Redesigning a nanobody against an anti-sigma factor antagonist

The target is an anti-sigma factor antagonist from Actinomycetota, possibly one domain of it: MAAHSLSLEVDRREDGAPCLIVGGEIDLSTAPALEEAAGALLDERPNTLVLDFAGVPFCDSSGIGVLVRLYNRATVIGCRLVVRRPTVNVRGVLDMTSLTRVLRIDGDQPDASPTT

The starting nanobody, numbered sequentially along its chain, is: QVQLVESGGGLVQAGGSLRLSCAASGRISSDYAMGWFRQAQGKEREFVATIRLPVNVKYYTNSVKGRFTISRDDATNTVYLQMNSLKPEDTAIYYCAANQNPKLFGLEEPDDVDYWGQGTQVTVSS

Folding the sequences together gives this model.
Amino acid sequence: MAAHSLSLEVDRREDGAPCLIVGGEIDLSTAPALEEAAGALLDERPNTLVLDFAGVPFCDSSGIGVLVRLYNRATVIGCRLVVRRPTVNVRGVLDMTSLTRVLRIDGDQPDASPTT
Amino acid sequence: QVQLVESGGGLVQAGGSLRLSCAASGRISSDYAMGWFRQAQGKEREFVATIRLPVNVKYYTNSVKGRFTISRDDATNTVYLQMNSLKPEDTAIYYCAANQNPKLFGLEEPDDVDYWGQGTQVTVSS
């Protein structure tokens, strides 16, 4: 049973940019919560929206779909969508799906092994 | 239609902890915010923390980050504010607040609030 949920916390950076701090696995059951929370932040029409993924150990195709839709929405309003601090596993998924070519990735976790 | 019942206030020494509770009764929409405001003597009521349903998105005022944690028990429709590392500056009347139809992140301003609790006094002595 996929009854778990994401931990979602909003923080505002010193320049006022919203940062959504995400904790937990992003899958079919939790991806809608990410989309709803990030969408509400995009409705503020910020210049930048940061998704902090330091607490995200896993992201499947449902999560990728959400990131693509959020990227498209952000682009329409001129907002830069940034994924910050992805874990090694999540960064790998973003690379494999080529999202790293369109998303801004900031602050990769620094102890990522040179395993490829 | 929504009633908010608060509990857990009291007197505590600096560095101590308190846990506030707010039970909501009545009809609750699927897109609903609950949270806490506080009012120190001589000051305006200020935002402390909010949690927005159904996804439980949390937001805190800067002065309480790392010390206060908002949480919700879905089964009892109760919101908690765990207050750790309390300081004399945290002394205030704490009000539970709710908005049945929140915009954006709900309860950042008193004008966003549809329902208020009665308030509970928190006093932090040095």

None of these binders has been made or tested, so all structures and effects on binding are computed predictions.

What happens when the nanobody goes from R to G at position 52 and from L to S at position 104? The pair is predicted to impair binding. In the starting design, R52 in the CDR2 loop only grazes the target's A40, while L104 in CDR3 rests against the target's E44. Both replacements shrink side chains facing a target helix, which may cost packing, but the variant cannot be placed on the target with confidence.

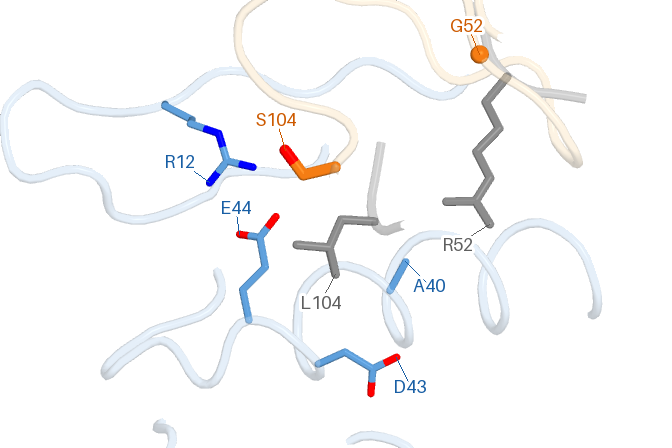
R to G at position 52 and L to S at position 104 near target A40 and E44, with old side chains gray, new ones orange and target residues blue. Each close-up shows one of several predicted models, with close polar atoms joined by dashes; the text counts only contacts that most of the models share.

How does the starting design fare with L to E at position 53 and F to W at position 105? This is predicted to impair binding severely. The binder's L53 has no steady contact, but its F105 sits on a hydrophobic patch formed by the target's V10, A40 and L41. Tryptophan may fit that patch poorly, and glutamate adds negative charge near an acidic surface. Without a reliable pose, either could be responsible.

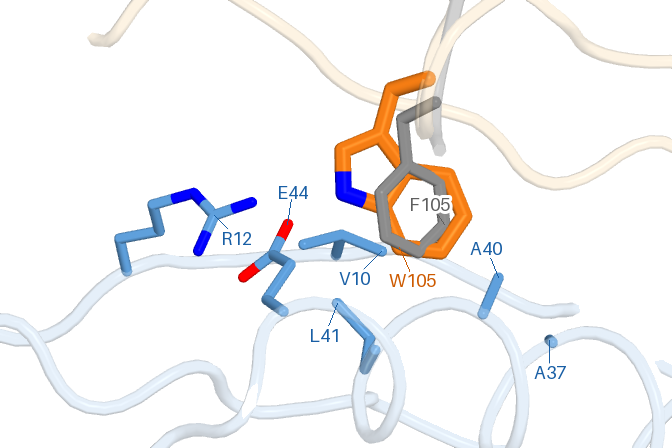
F to W at position 105 beside target V10, A40 and L41.

What about Y to F at position 59 with F to R at position 105? This round is predicted to impair binding and yields no dependable pose. The binder's Y59 lies against the target's V10 and R12, and phenylalanine keeps its ring. Arginine at 105 is the greater chemical departure, bringing a charge to the hydrophobic patch, though the round does not separate the two.

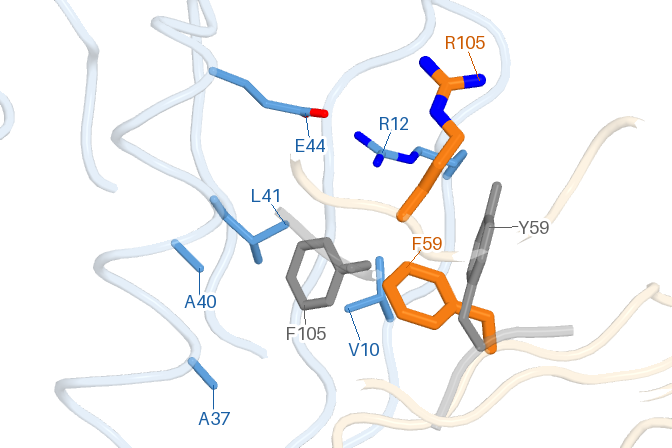
Y to F at position 59 and F to R at position 105, with target V10, R12, A40 and L41.

What do K to A at position 58 and Y to K at position 59 do? Together they are predicted to impair binding, so the starting design stays. The binder's K58 forms backbone hydrogen bonds with the target's L8 and V10, like neighboring strands in a sheet. Alanine could make those bonds too, but it favors strands less, and lysine at 59 removes the ring lying on target V10. The modelled placement is too uncertain to confirm either idea.

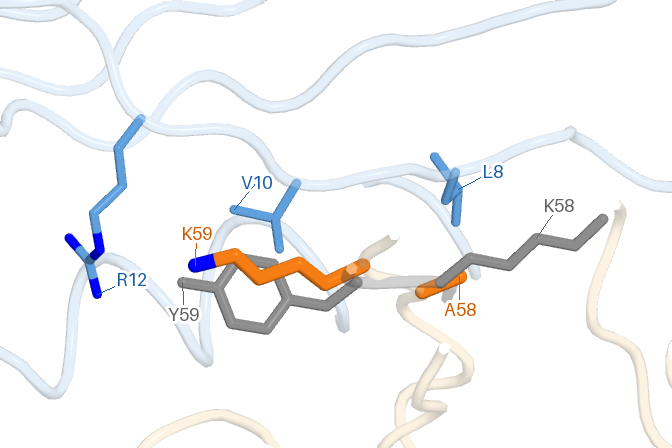
K to A at position 58 and Y to K at position 59, with target L8, V10 and R12.

What follows from V to Y at position 55 and K to L at position 58? These replacements are predicted to improve binding, and both enter the best design so far. The binder's V55 touched the target's L8, A33 and E36; tyrosine gives up L8 and reaches P32, laying its broad ring along the helix. The binder's L58 keeps the backbone hydrogen bonds and adds packing against the target's E9. Either gain could account for the result.

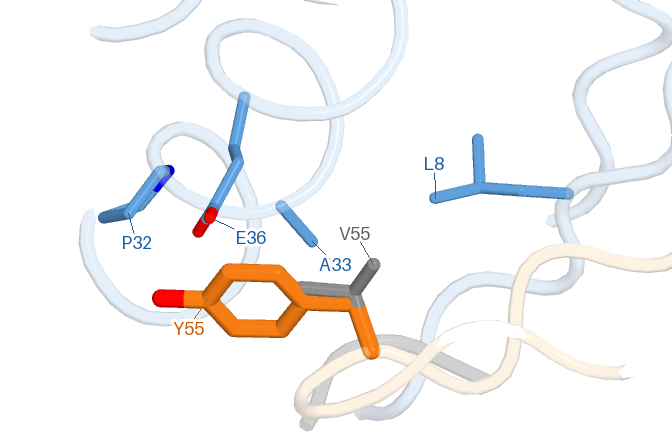
V to Y at position 55 beside target L8, P32, A33 and E36.

How does that design respond to I to T at position 28 and F to P at position 105? The pair is predicted to improve binding and is carried forward. Position 28, in CDR1, has no steady contact before or after. The binder's F105, by now resting on target V10 and L41, gives way to a proline against target A40 and E44. Elsewhere, binder Y59 leaves target R12, binder D31 moves away from the like charge of target E36, and binder E108 approaches that of target E44. Proline's rigidity may reshape CDR3 and shift how the nanobody sits, although its effect is not isolated.

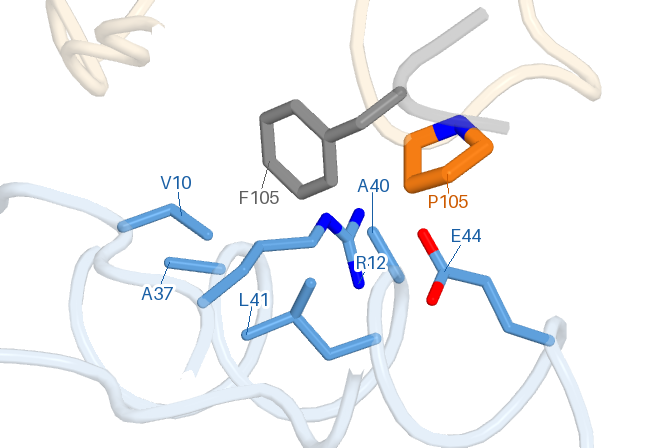
F to P at position 105, with target V10, A40, L41 and E44.

What if the next replacements are Y to I at position 55 and P to L at position 105? They are predicted to impair binding sharply. Isoleucine keeps the target's E36 but loses P32 and A33. Leucine covers the target's V10, A40 and L41, and binder Y59 regains target R12. Refilling the hydrophobic patch apparently does not make up for losing the tyrosine and proline.

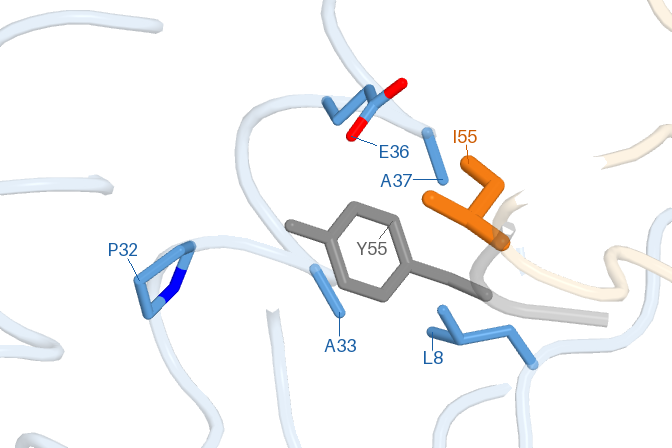
Y to I at position 55 beside target P32, A33 and E36.

Where do Y to V at position 55 and N to G at position 56 lead? This combination is predicted to impair binding greatly, leaving no trustworthy pose. Valine is probably too short to cover the target's P32, A33 and E36 as tyrosine does. The binder's N56 only brushes target L8, but glycine there could make CDR2 floppier.

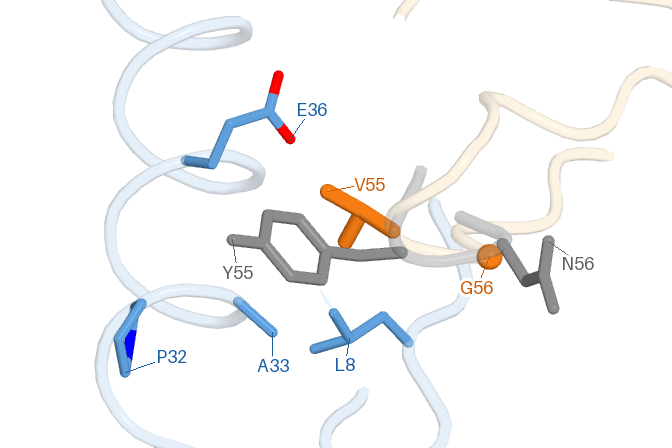
Y to V at position 55 and N to G at position 56, laid onto the earlier pose near target L8, P32, A33 and E36.

How about R to M at position 52 with L to N at position 58? The round is predicted to impair binding heavily. In the best design so far, R52 forms a salt bridge with the target's E36, which neutral methionine cannot make. Asparagine is less suited to a strand than leucine and may unsettle the pairing with target L8 and V10. Both are inferences, since the variant's placement is unresolved.

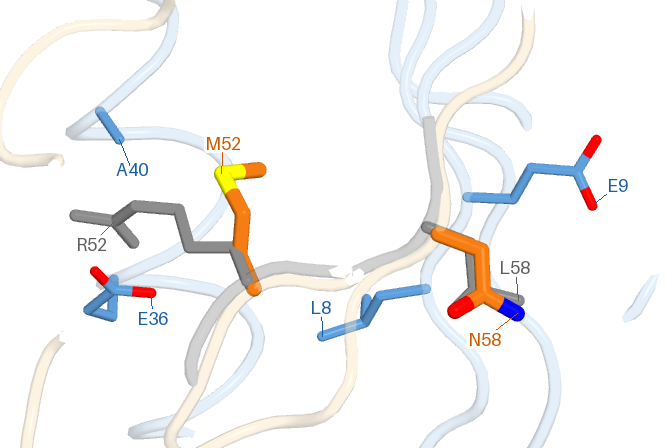
R to M at position 52 and L to N at position 58, laid onto the earlier pose near target L8, E9 and E36.

What is the effect of Y to E at position 55 and L to D at position 58? They are predicted to impair binding by a wide margin. No convincing pose emerges, but the old contacts suggest a reason. Binder position 55 faces the target's E36 and position 58 faces its E9, so each new acidic side chain would meet a like charge.

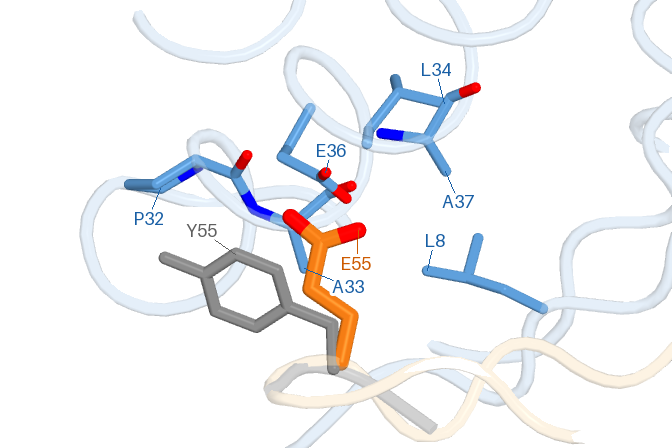
Y to E at position 55, laid onto the earlier pose beside target P32, A33 and E36.

What comes of R to W at position 52 and Y to I at position 59? This pair is predicted to impair binding severely, and its docking is uncertain. Tryptophan offers bulk but no positive charge for the target's E36. Isoleucine is hydrophobic, yet its branched shape may be a poor substitute for a flat ring against the target's V10.

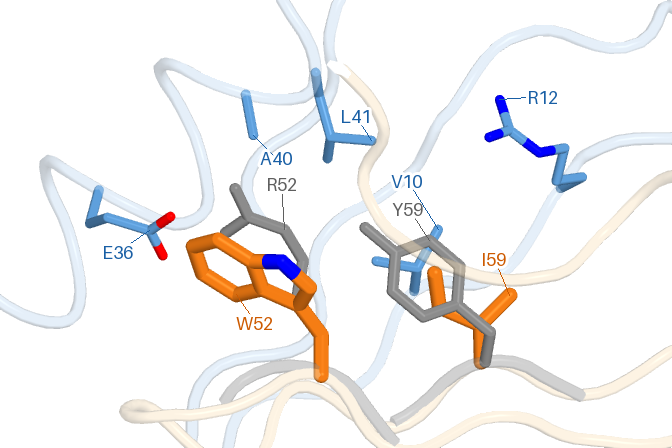
R to W at position 52 and Y to I at position 59, laid onto the earlier pose near target V10, R12 and E36.

How do L to I at position 58 and Y to N at position 59 play out? They are predicted to impair binding strongly, with no reliable new contacts to inspect. Isoleucine moves a branch next to the backbone that pairs with the target strand, while asparagine puts a small polar group where a ring met target V10. The second looks more disruptive, but either may matter.

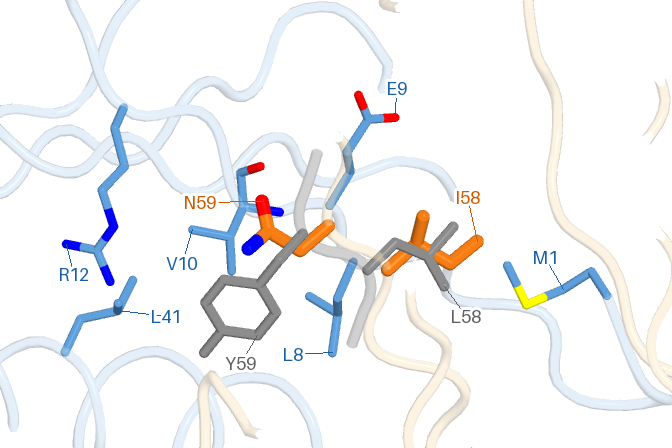
L to I at position 58 and Y to N at position 59, with target L8, E9 and V10.

And N to V at position 56 with L to Y at position 58? These are predicted to impair binding greatly, and the pose is again in doubt. The binder's N56 makes little contact, so it may matter for loop shape, as asparagine can adopt turns that valine resists. Tyrosine may also be too large for leucine's place against the target's E9.

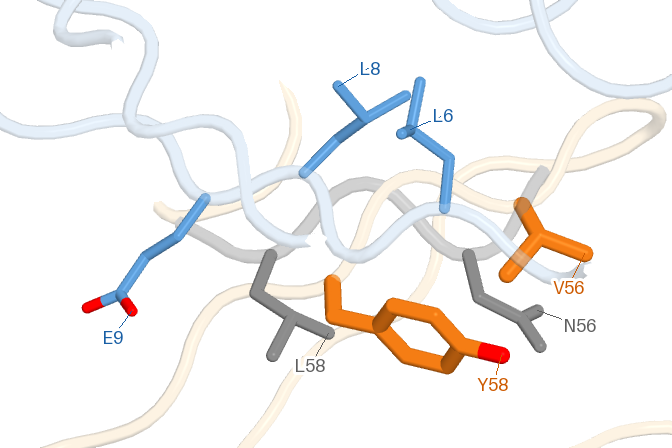
N to V at position 56 and L to Y at position 58, with target L6, L8 and E9.

What happens with R to Q at position 52 and V to T at position 57? The combination is predicted to impair binding steeply and gives no settled pose. Glutamine, like methionine and tryptophan, lacks the charge to form a salt bridge with target E36. Threonine matches valine's shape but would press a hydroxyl against the target's nonpolar L8 and A37.

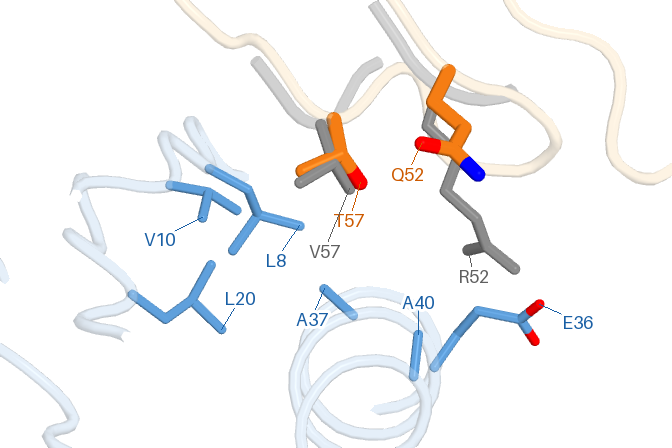
R to Q at position 52 and V to T at position 57, with target L8, E36 and A37.

What about Y to F at position 59, now with D to E at position 111? This round is predicted to improve binding, and both replacements join the best design so far. Phenylalanine still lies on target V10, suggesting that the hydroxyl is dispensable and that the earlier setback with F59 owed more to arginine at 105. Position 111 has no steady contact either way, and binder V57 loses touch with target A37, so the contacts do not explain the gain.

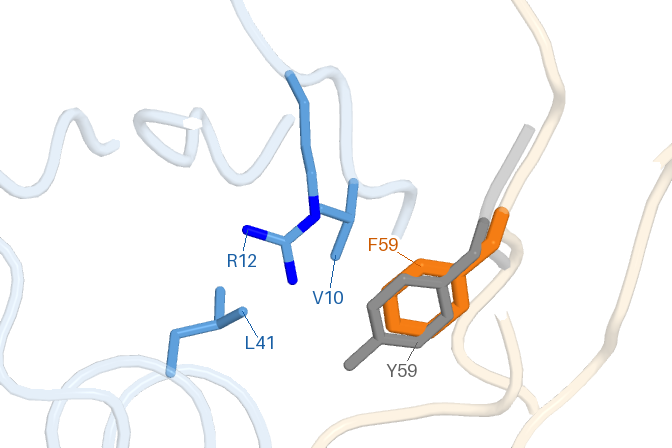
Y to F at position 59 beside target V10, R12 and L41.

How does this design take M to I at position 34 and L to V at position 104? The pair is predicted to impair binding sharply. Neither original residue has a steady target contact at this stage. Valine gains one with target E44, but binder R52 loses its salt bridge to target E36, and the binder's acidic D31 comes close to that same glutamate. A shift in the loops may be trading attraction for repulsion.

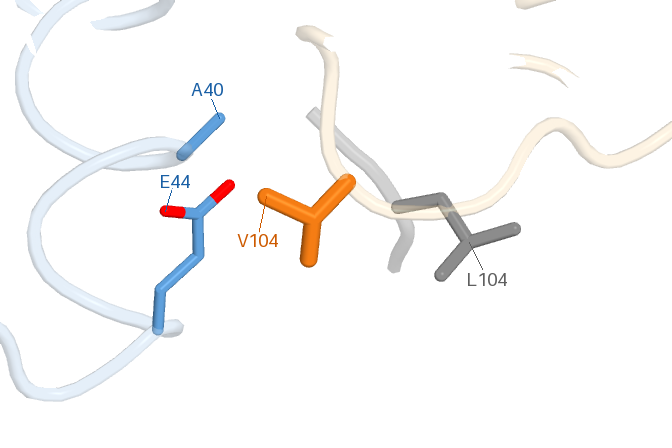
L to V at position 104 beside target A40 and E44.

What do N to S at position 99 and V to A at position 113 bring? They are predicted to leave binding about the same and are not kept. Neither CDR3 position steadily touches the target before or after, which may be why smaller side chains are tolerated.

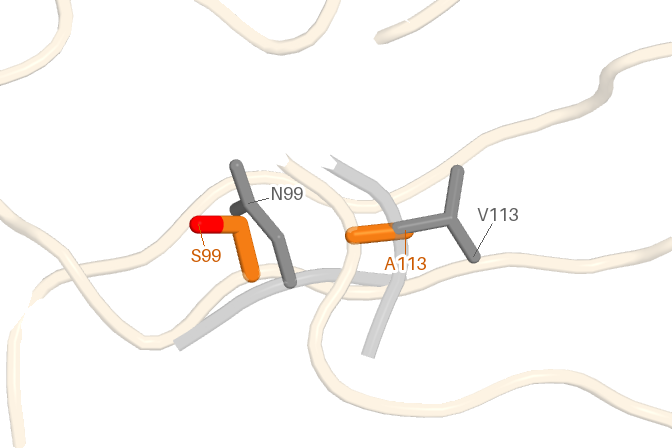
N to S at position 99 and V to A at position 113, with no target residue close enough to draw.

What of K to R at position 103 and E to K at position 109? Predicted binding is essentially unchanged, and the best design so far stands. Reversing the charge at 109 might seem useful against an acidic surface, but neither position makes lasting contact with the target in either form.

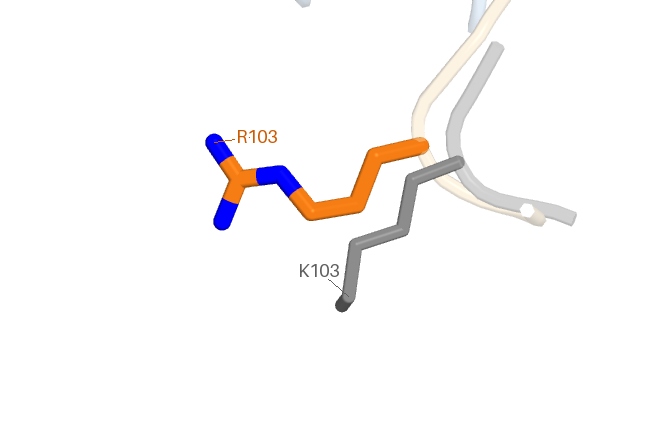
K to R at position 103, with no target residue close enough to draw.

The overall best design carries I to T at position 28, V to Y at position 55, K to L at position 58, Y to F at position 59, F to P at position 105 and D to E at position 111. Together these are predicted to improve binding greatly over the start, with a confidently modelled interface. Its sequence is: QVQLVESGGGLVQAGGSLRLSCAASGRTSSDYAMGWFRQAQGKEREFVATIRLPYNVLFYTNSVKGRFTISRDDATNTVYLQMNSLKPEDTAIYYCAANQNPKLPGLEEPEDVDYWGQGTQVTVSS

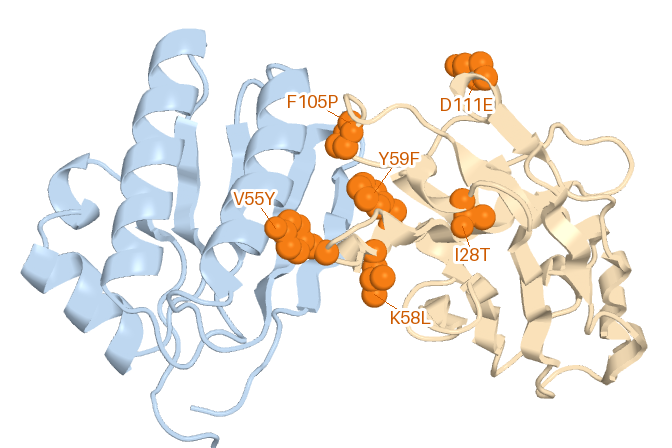
The final complex, with the target pale blue, the binder pale orange and side chains that differ from the start as orange spheres.

The predictions favor a binder that holds both the target's strand and the helical surface beside it. Along the strand, binder L58 pairs its backbone with target L8 and V10, nonpolar V57 covers target L8, and aromatic F59 covers target V10. The binder's L58 and framework Y60 rest on target E9, while its K65 forms a salt bridge with target D11.

On the helix, they favor a tyrosine at binder position 55 spanning target P32, A33 and E36, an arginine at 52 to pair with that E36, and a compact proline at 105 against target A40, L41 and E44. The binder's E108 adds a salt bridge to target R12, though it stays near the like charge of target E44.

Because every round paired its replacements, the warnings are tentative. The predictions disfavor acidic residues at binder positions 55 and 58, smaller side chains at 55, loss of the charge at 52 or the ring at 59, and tryptophan, arginine or leucine at 105. They also argue for caution at positions 56 to 58, where even conservative replacements appear in designs predicted to bind far more weakly.